User: This site on a PqqD family protein from Thermaceae mixes greasy side chains with charged and polar ones, across strands and helices. How can an antibody Fv cover the former without leaving polar groups buried and unpaired?

Target: MYRAAKGLIETDLGEEMVLLNPLNSQMYSLNRTGRIVWQNLADPRRAEQELTRSYGLAPGQAEADIQRVLEQLLSRNLIEDV

Starting Fv: VH: QVQLQESGPGLVKPSETLSLTCTVSGGSESFNRGLWGWIRQPPGKGLEWIGSILRTPFTLYNPSLKSRVTISVDTSKNQFSLKMNSMTAADTAVYYCARERPTKVDDFFGQVEFFVAYWGQGTLVTVSS VL: QSALTQPPSVSGAPGQRVAISCTGSSANIGAGGSVHWYQQLPRTAPKLLIYGDDDRPSGVPDRFSGSQSGTSASLVITGLQPEDEADYFCQSFQRKNNHAVFGTGTKVTVL

The predicted pose of the binder on its target:
């Protein structure tokens, strides 16, 4: 279970979603896959279902991508394990 | 293609406030999804970034100018603006408005920076007594 | 704010190769900050030439190329043409806080 770190600014730039940390002004971009994971931080199984449906993926294929996105977000302190 | 046009006074007296507006037209991208910036160029010299706006009120400013600069957006008019207080002769420059875009990432997620995708035509602002 | 350092001028004959250096620091290019290049023709606004170190927008000829290594970047123009006579500026970011920083500019003269 994850949640967004407090105080992040989210904005939709069309093809990308950008996250801004206002304390240090650093910016990060999420592509469509990353955005689906971000929108489902509370329940990553919903992210897997959405990715599988949207891209026609084989069972288990989305799980590795989701885990990689989550690990990257954790390493940058953009999400918290709750 | 997106078009950006600066408007405002060409002459400002020392200590007064500069107010410029950029009107955005054309292109296929919505104004609401834009990143917007201001850059200036003293005559015969290089470029200096003034600031950028992600969305109101979230802006980035050049630290050397931050105390006297405000950038704002009016989405109902497809406009964004620059105010710069306490103008001096050193502020004489061509002022450009800009549409910025994030750098590309090859992965699902990555740190990004912005570059200027489209420049306005520029407007000369002279500060003179 | 510190500027990125560029040579004030470079020159070449038509058809030749010229290179423009852009020297930064460990705070910007050396920290992985991307480098962008702008061309400013005489009495005109700058326009995007190269972004993300080496990507060309649609309409920019492939004789313009960019690269980045260490704390520096380079713009190379091969097959130099008279219309390439312009000022060229690099840009990067202070990676820690996303503050944009421009180069000092280089005038290219076609002999």
């Amino acid at each position: 279970m994850y949640r967004a770190a407090k105080g992040l600014i989210e904005t939709d730039l069309g093809e990308e979603m950008v996250l801004l940390n206002p304390l240090n002004s650093q910016m990060y971009s999420l592509n469509r896959t990353g955005r689906i994971v971000w929108q489902n931080l509370a329940d990553p199984r919903r992210a897997e279902q959405e990715l599988t449906r949207s891209y026609g993926l084989a069972p288990g294929q989305a799980e590795a991508d989701i885990q990689r996105v989550l690990e990257q977000l954790l390493s940058r302190n953009l999400i918290e394990d709750v | 293609q997106v078009q950006l046009q600066e408007s405002g006074p060409g002459l400002v007296k020392p200590s007064e406030t500069l107010s410029l507006t950029c009107t955005v037209s054309g292109g296929s991208e919505s104004f609401n999804r834009g990143l917007w910036g201001w850059i200036r160029q003293p005559p015969g010299k290089g470029l200096e970034w003034i600031g950028s706006i992600l969305r109101t009120p979230f802006t980035l400013y050049n630290p050397s100018l931050k105390s006297r600069v405000t950038i704002s957006v009016d989405t109902s008019k497809n406009q964004f603006s620059l105010k710069m207080n306490s103008m001096t002769a050193a502020d004489t420059a061509v002022y450009y408005c800009a549409r910025e875009r994030p750098t590309k990432v090859d992965d699902f997620f990555g740190q990004v920076e912005f570059f200027v995708a489209y420049w306005g035509q520029g407007t000369l602002v002279t500060v003179s007594s | 704010q510190s500027a990125l350092t560029q040579p004030p001028s470079v020159s070449g004959a038509p058809g030749q190769r010229v290179a423009i250096s852009c020297t930064g620091s460990s705070a910007n290019i050396g920290a992985g900050g991307s480098v962008h290049w702008y061309q400013q023709l005489p009495r005109t606004a700058p326009k995007l030439l190269i972004y993300g170190d080496d990507d060309r927008p649609s309409g920019v000829p492939d004789r313009f190329s960019g690269s980045q290594s260490g704390t520096s970047a380079s713009l190379v123009i091969t097959g130099l043409q008279p219309e390439d006579e312009a000022d060229y500026f690099c840009q990067s970011f202070q990676r820690k806080n996303n503050h944009a920083v421009f180069g000092t500019g280089t005038k290219v003269t076609v002999l």

Reply: Comparing each variant with the best design so far helps answer that. All structures, and all gains, losses and ties, are computed rather than measured. Numbering is sequential along each chain; binder residues carry VH or VL, and the rest are the target's.

User: VH Val112, in CDR-H3, bonds backbone to backbone with Met27 and rests against Met27, Tyr28 and Ser29. Is VH V112N a stronger or weaker binder?

Reply: Much weaker, by prediction. No reliable pose emerges. Valine suits strand pairing and a greasy surface, whereas the polar amide probably suits neither.

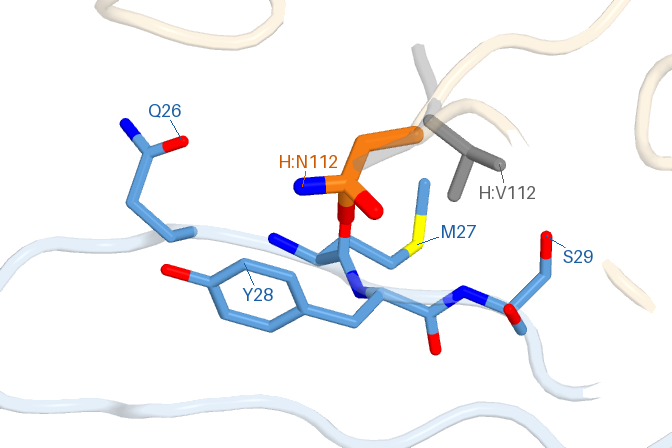
VH V112N by target Met27, Tyr28 and Ser29, with the old side chain gray, the new orange and the target's residues blue. Dashes in these pictures mark polar contacts in a single prediction; the discussion ignores those that don't recur across predictions.

User: VH Leu60, in CDR-H2, contacts Ser25 and Met27, while VH Val105 grazes Ser29. What happens to affinity with VH L60A+V105S?

Reply: Predicted affinity falls. The alanine hardly reaches Met27, the serine only brushes Asn31, and VH Asp107 loses its salt bridge to Arg68. Poorer cover of Met27 may contribute.

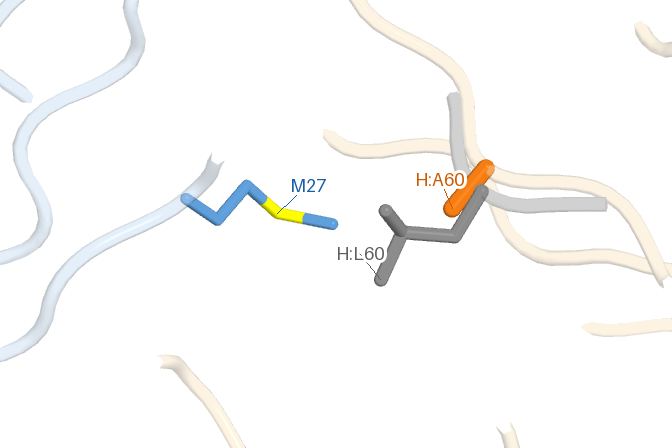
VH L60A near target Met27, with the old binder overlaid on the new pose.

User: VH Phe58 lies against Ile9 and Leu20, and VL Asn98 hydrogen-bonds to the Ser25 backbone. What happens to binding with VH F58L+VL N98I?

Reply: It probably deteriorates sharply, and the pose becomes uncertain. An aromatic ring and a hydrogen-bonding group go together, so either loss could be responsible.

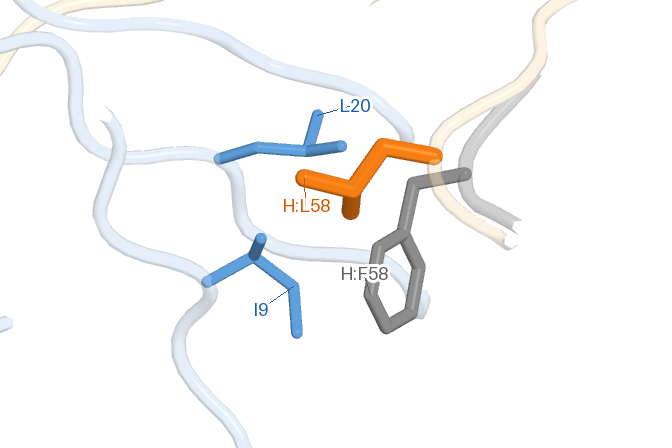
VH F58L near target Ile9 and Leu20, with the variant overlaid on the earlier pose.

User: VH Leu54 touches Thr11 and Leu20. VH Phe108 bonds to the Asn31 backbone and contacts Thr33, Gly34, Asp65 and Val69. How does VH L54F+F108V alter recognition?

Reply: Predicted recognition worsens. VH Phe54 meets Thr11, Val18 and Met27 instead; VH Val108 keeps the backbone bond but packs only against Val69. Neither edit can be blamed alone.

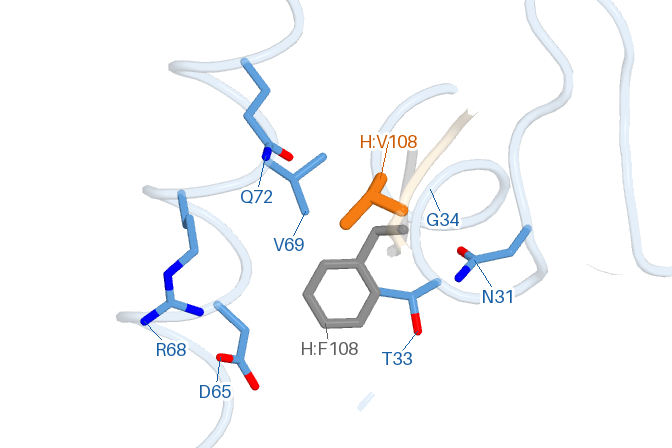
VH F108V beside target Asn31, Asp65 and Val69.

User: VH Phe109 sits among Tyr28, Leu30, Gln72, Leu73, Arg76 and Leu78, and VH Gln111 leans on Tyr28. Would dropping VH F109I+Q111K from the panel mean missing a better binder?

Reply: Yes, it is predicted to bind better and becomes the best design so far. The isoleucine keeps all those neighbours except Leu78, while the lysine just skims Met27. A branched side chain may fit this strand-helix pocket better, though the credit cannot be divided.

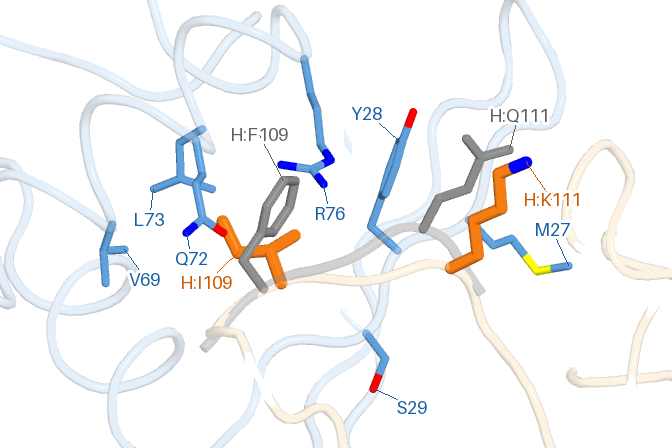
VH F109I+Q111K with target Met27, Tyr28, Gln72 and Leu73.

User: VH Phe58 now touches Ile9, Leu20 and Pro22. Is VH F58N stronger or weaker?

Reply: Weaker, in the prediction. The asparagine hydrogen-bonds to Thr11 and still touches Leu20, but loses Ile9 and Pro22. One polar bond apparently cannot replace broad nonpolar cover.

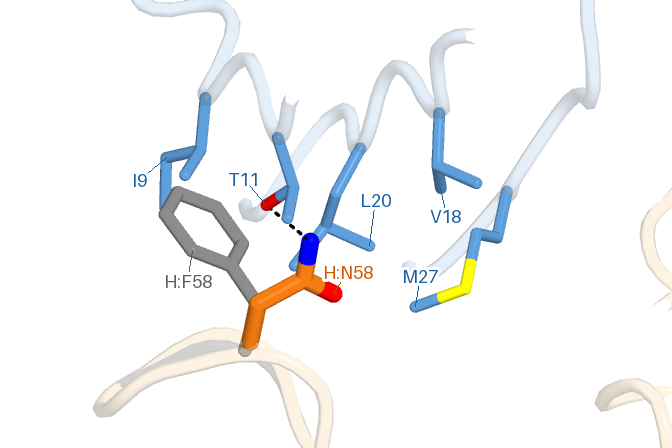
VH F58N near target Ile9, Thr11 and Leu20, with the old binder overlaid on the new pose.

User: VH Phe108 contacts Thr33, Asp65, Arg68 and Val69 besides bonding to Asn31, and VL Asn98 now only grazes Met27. What happens to affinity with VH F108R+VL N98G?

Reply: Predicted affinity falls steeply, leaving no trustworthy pose. Arginine might be repelled by Arg68, but both variants replacing VL Asn98 have lost their pose, so that edit is suspect too.

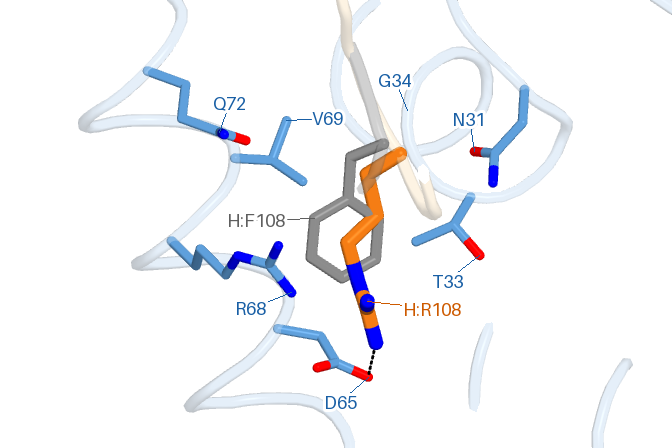
VH F108R near target Asp65, Arg68 and Val69.

User: VH Asp107 forms a salt bridge with Arg68 and a hydrogen bond with Gln72, and VH Ile109 occupies the pocket by Tyr28 and Leu73. What happens to binding with VH D107G+I109F?

Reply: It probably deteriorates. The glycine trades both links for a backbone bond to Asn31, and the phenylalanine regains Leu78. This fits a preference for isoleucine, although the lost polar links could also matter.

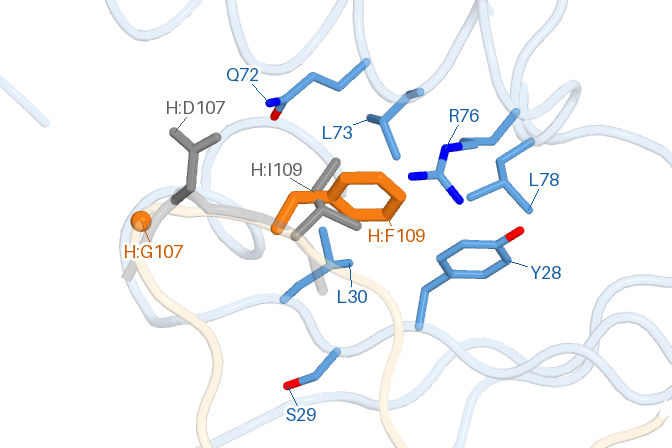
VH D107G+I109F with target Tyr28, Leu73 and Leu78.

User: With VH Asp107 holding Arg68 and Gln72, and VH Phe108 against Asp65 and Val69, how does VH D107V+F108Y alter recognition?

Reply: Modelled recognition worsens. The tyrosine adds a hydrogen bond to Asp65, but the valine merely brushes Asn31 and Gln72. The new bond perhaps fails to repay the lost ones.

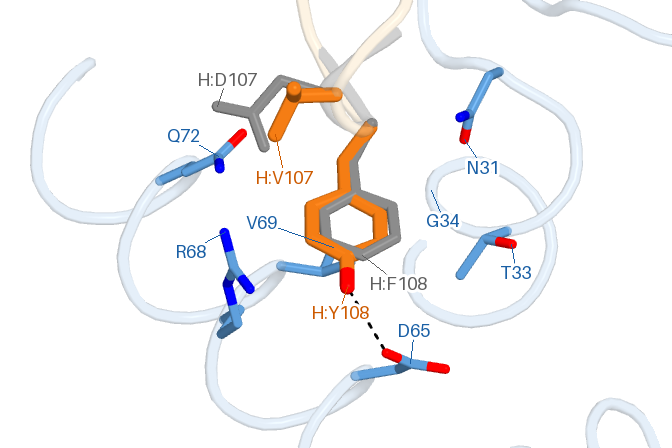
VH D107V+F108Y with target Asp65, Arg68 and Gln72.

User: VH Gly34, in CDR-H1, has no lasting target contact, and VH Val105 rests on Ser29. If I drop VH G34S+V105P, do I miss a better binder?

Reply: Yes, predicted binding improves, making this the best design so far. The proline touches Ser29 and Asn31 and may stiffen CDR-H3 in a useful shape. The serine makes no consistent contact but could help indirectly.

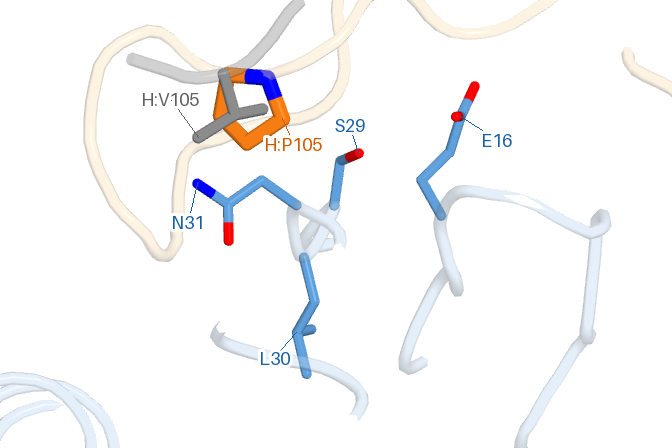
VH V105P beside target Ser29 and Asn31.

User: VH Phe58 now spans Ile9, Leu20, Asn21, Pro22, Ser25 and Met27, and VH Phe108 also reaches Gln72. Is VH F58W+F108N stronger or weaker?

Reply: Neither: it is predicted to be about on par, and is not carried forward. The tryptophan covers the same patch and hydrogen-bonds to the Asn21 backbone. The asparagine packs less but keeps the Asn31 backbone bond and adds one to Gln72. Both may be tolerated, or their effects may cancel.

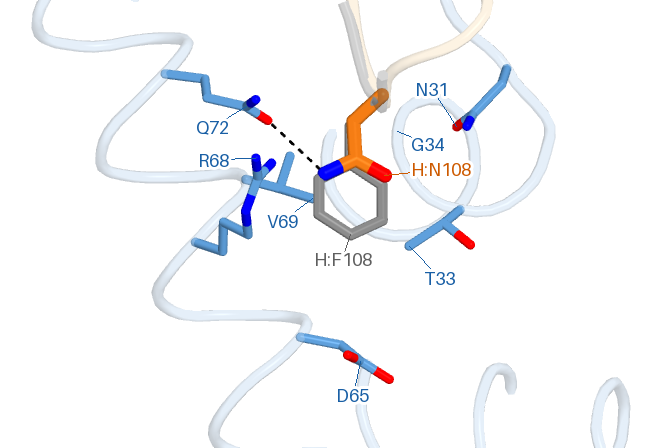
VH F108N beside target Asn31, Val69 and Gln72.

User: VH Asp107 still holds Arg68 and Gln72, while VH Ile109 contacts Tyr28, Gln72, Leu73 and Arg76. What happens to affinity with VH D107H+I109T?

Reply: Computed affinity falls a long way, and the pose moves. The histidine grazes Arg76, and the threonine is left with a backbone bond to that residue. It is probably too small and polar for the pocket, though the salt bridge disappears too.

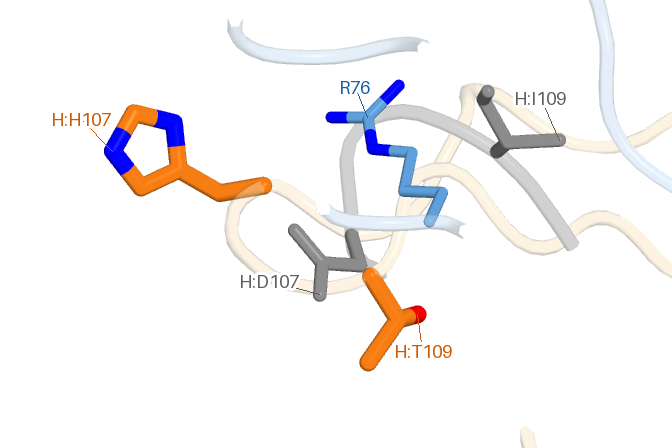
VH D107H+I109T near target Arg76, with the old binder overlaid on the new pose.

User: VH Phe108 bonds to the Asn31 backbone and lies against Thr33, Asp65, Arg68, Val69 and Gln72. What happens to binding with VH F108G?

Reply: It probably improves, and this becomes the best design so far. The glycine keeps only the backbone bond, and VH Asp107 loses its Arg68 and Gln72 links. Meanwhile VH Pro105 gains a backbone bond to Asn31, and VH Lys104 meets Glu16. The contacts alone don't explain the gain; glycine may let the loop settle more comfortably against the strand.

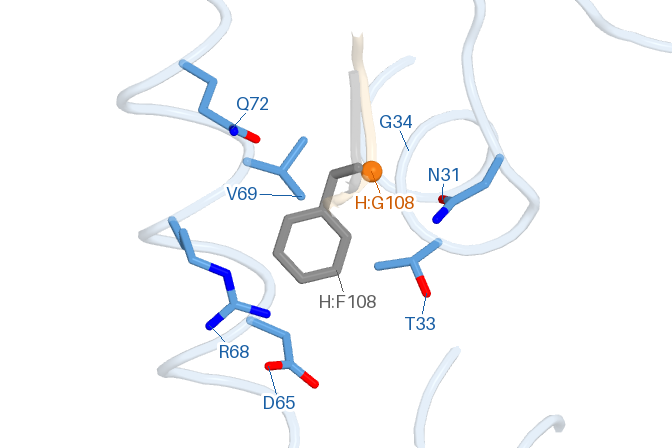
VH F108G near target Asn31, Arg68 and Val69.

User: VH Leu60 touches Met27, and VL Phe93, in CDR-L3, has no persistent target contact. How does VH L60F+VL F93Y alter recognition?

Reply: Predicted recognition worsens. VH Phe60 still touches Met27, and the tyrosine adds no lasting contact. VH Leu54 loses Leu20, and VH Phe58 loses Asn21 and Ser25, hinting that extra bulk disturbs CDR-H2.

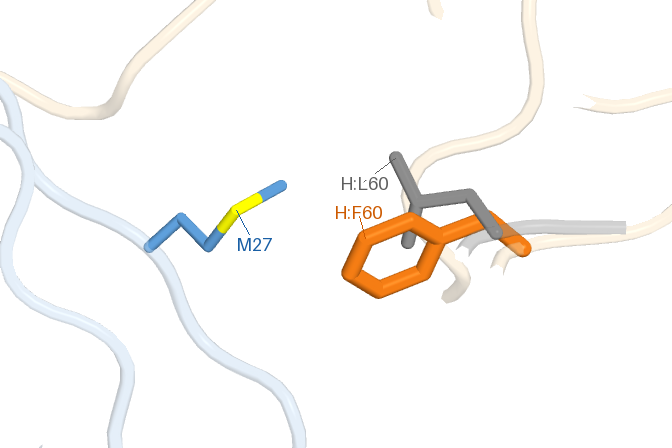
VH L60F near target Met27, with the old binder overlaid on the new pose.

User: VH Asp107 now only skims Asn31, Val69 and Gln72, and VH Gly110 pairs with the Ser29 backbone. Would dropping VH D107S+G110W cost me a better binder?

Reply: No, predicted binding declines greatly. The serine makes only glancing contact. The tryptophan keeps the backbone bond and presses on Ser29, Leu30 and Asn31, but the pose shifts and VH Phe58 leaves Asn21 and Pro22. There is probably too little room for the ring.

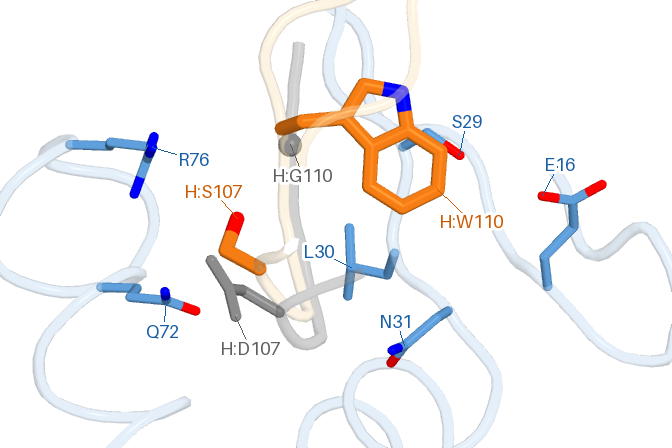
VH D107S+G110W with target Ser29, Leu30 and Asn31.

User: Which design is best overall, and what does this target want?

Reply: The best carries VH G34S+V105P+F108G+F109I+Q111K. It is predicted to bind far better than the start, with a confidently modelled interface.

Final Fv: VH: QVQLQESGPGLVKPSETLSLTCTVSGGSESFNRSLWGWIRQPPGKGLEWIGSILRTPFTLYNPSLKSRVTISVDTSKNQFSLKMNSMTAADTAVYYCARERPTKPDDGIGKVEFFVAYWGQGTLVTVSS VL: QSALTQPPSVSGAPGQRVAISCTGSSANIGAGGSVHWYQQLPRTAPKLLIYGDDDRPSGVPDRFSGSQSGTSASLVITGLQPEDEADYFCQSFQRKNNHAVFGTGTKVTVL

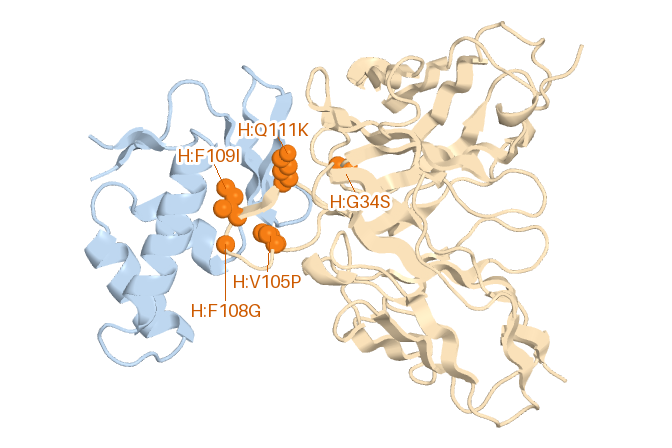
The final complex, with the target pale blue, the binder pale orange and changed side chains as orange spheres.

The predictions favor a CDR-H3 whose backbone pairs with Met27, Ser29 and Asn31, using valine at VH 112 and glycine at VH 110 and 108. They also favor isoleucine at VH 109 against Tyr28, Leu30 and Leu73, and proline at VH 105, though both arrive with partner edits. The Arg68 salt bridge appears dispensable, yet every variant replacing VH Asp107, always alongside another edit, fares worse.

In CDR-H2, they favor an aromatic ring at VH 58 over Leu20 and Pro22, with leucines at VH 54 and 60 covering Met27. They argue against asparagine at VH 58 or 112 and, less certainly, against a polar residue at VH 109, bulk at VH 110, resizing VH Leu60 or replacing VL Asn98.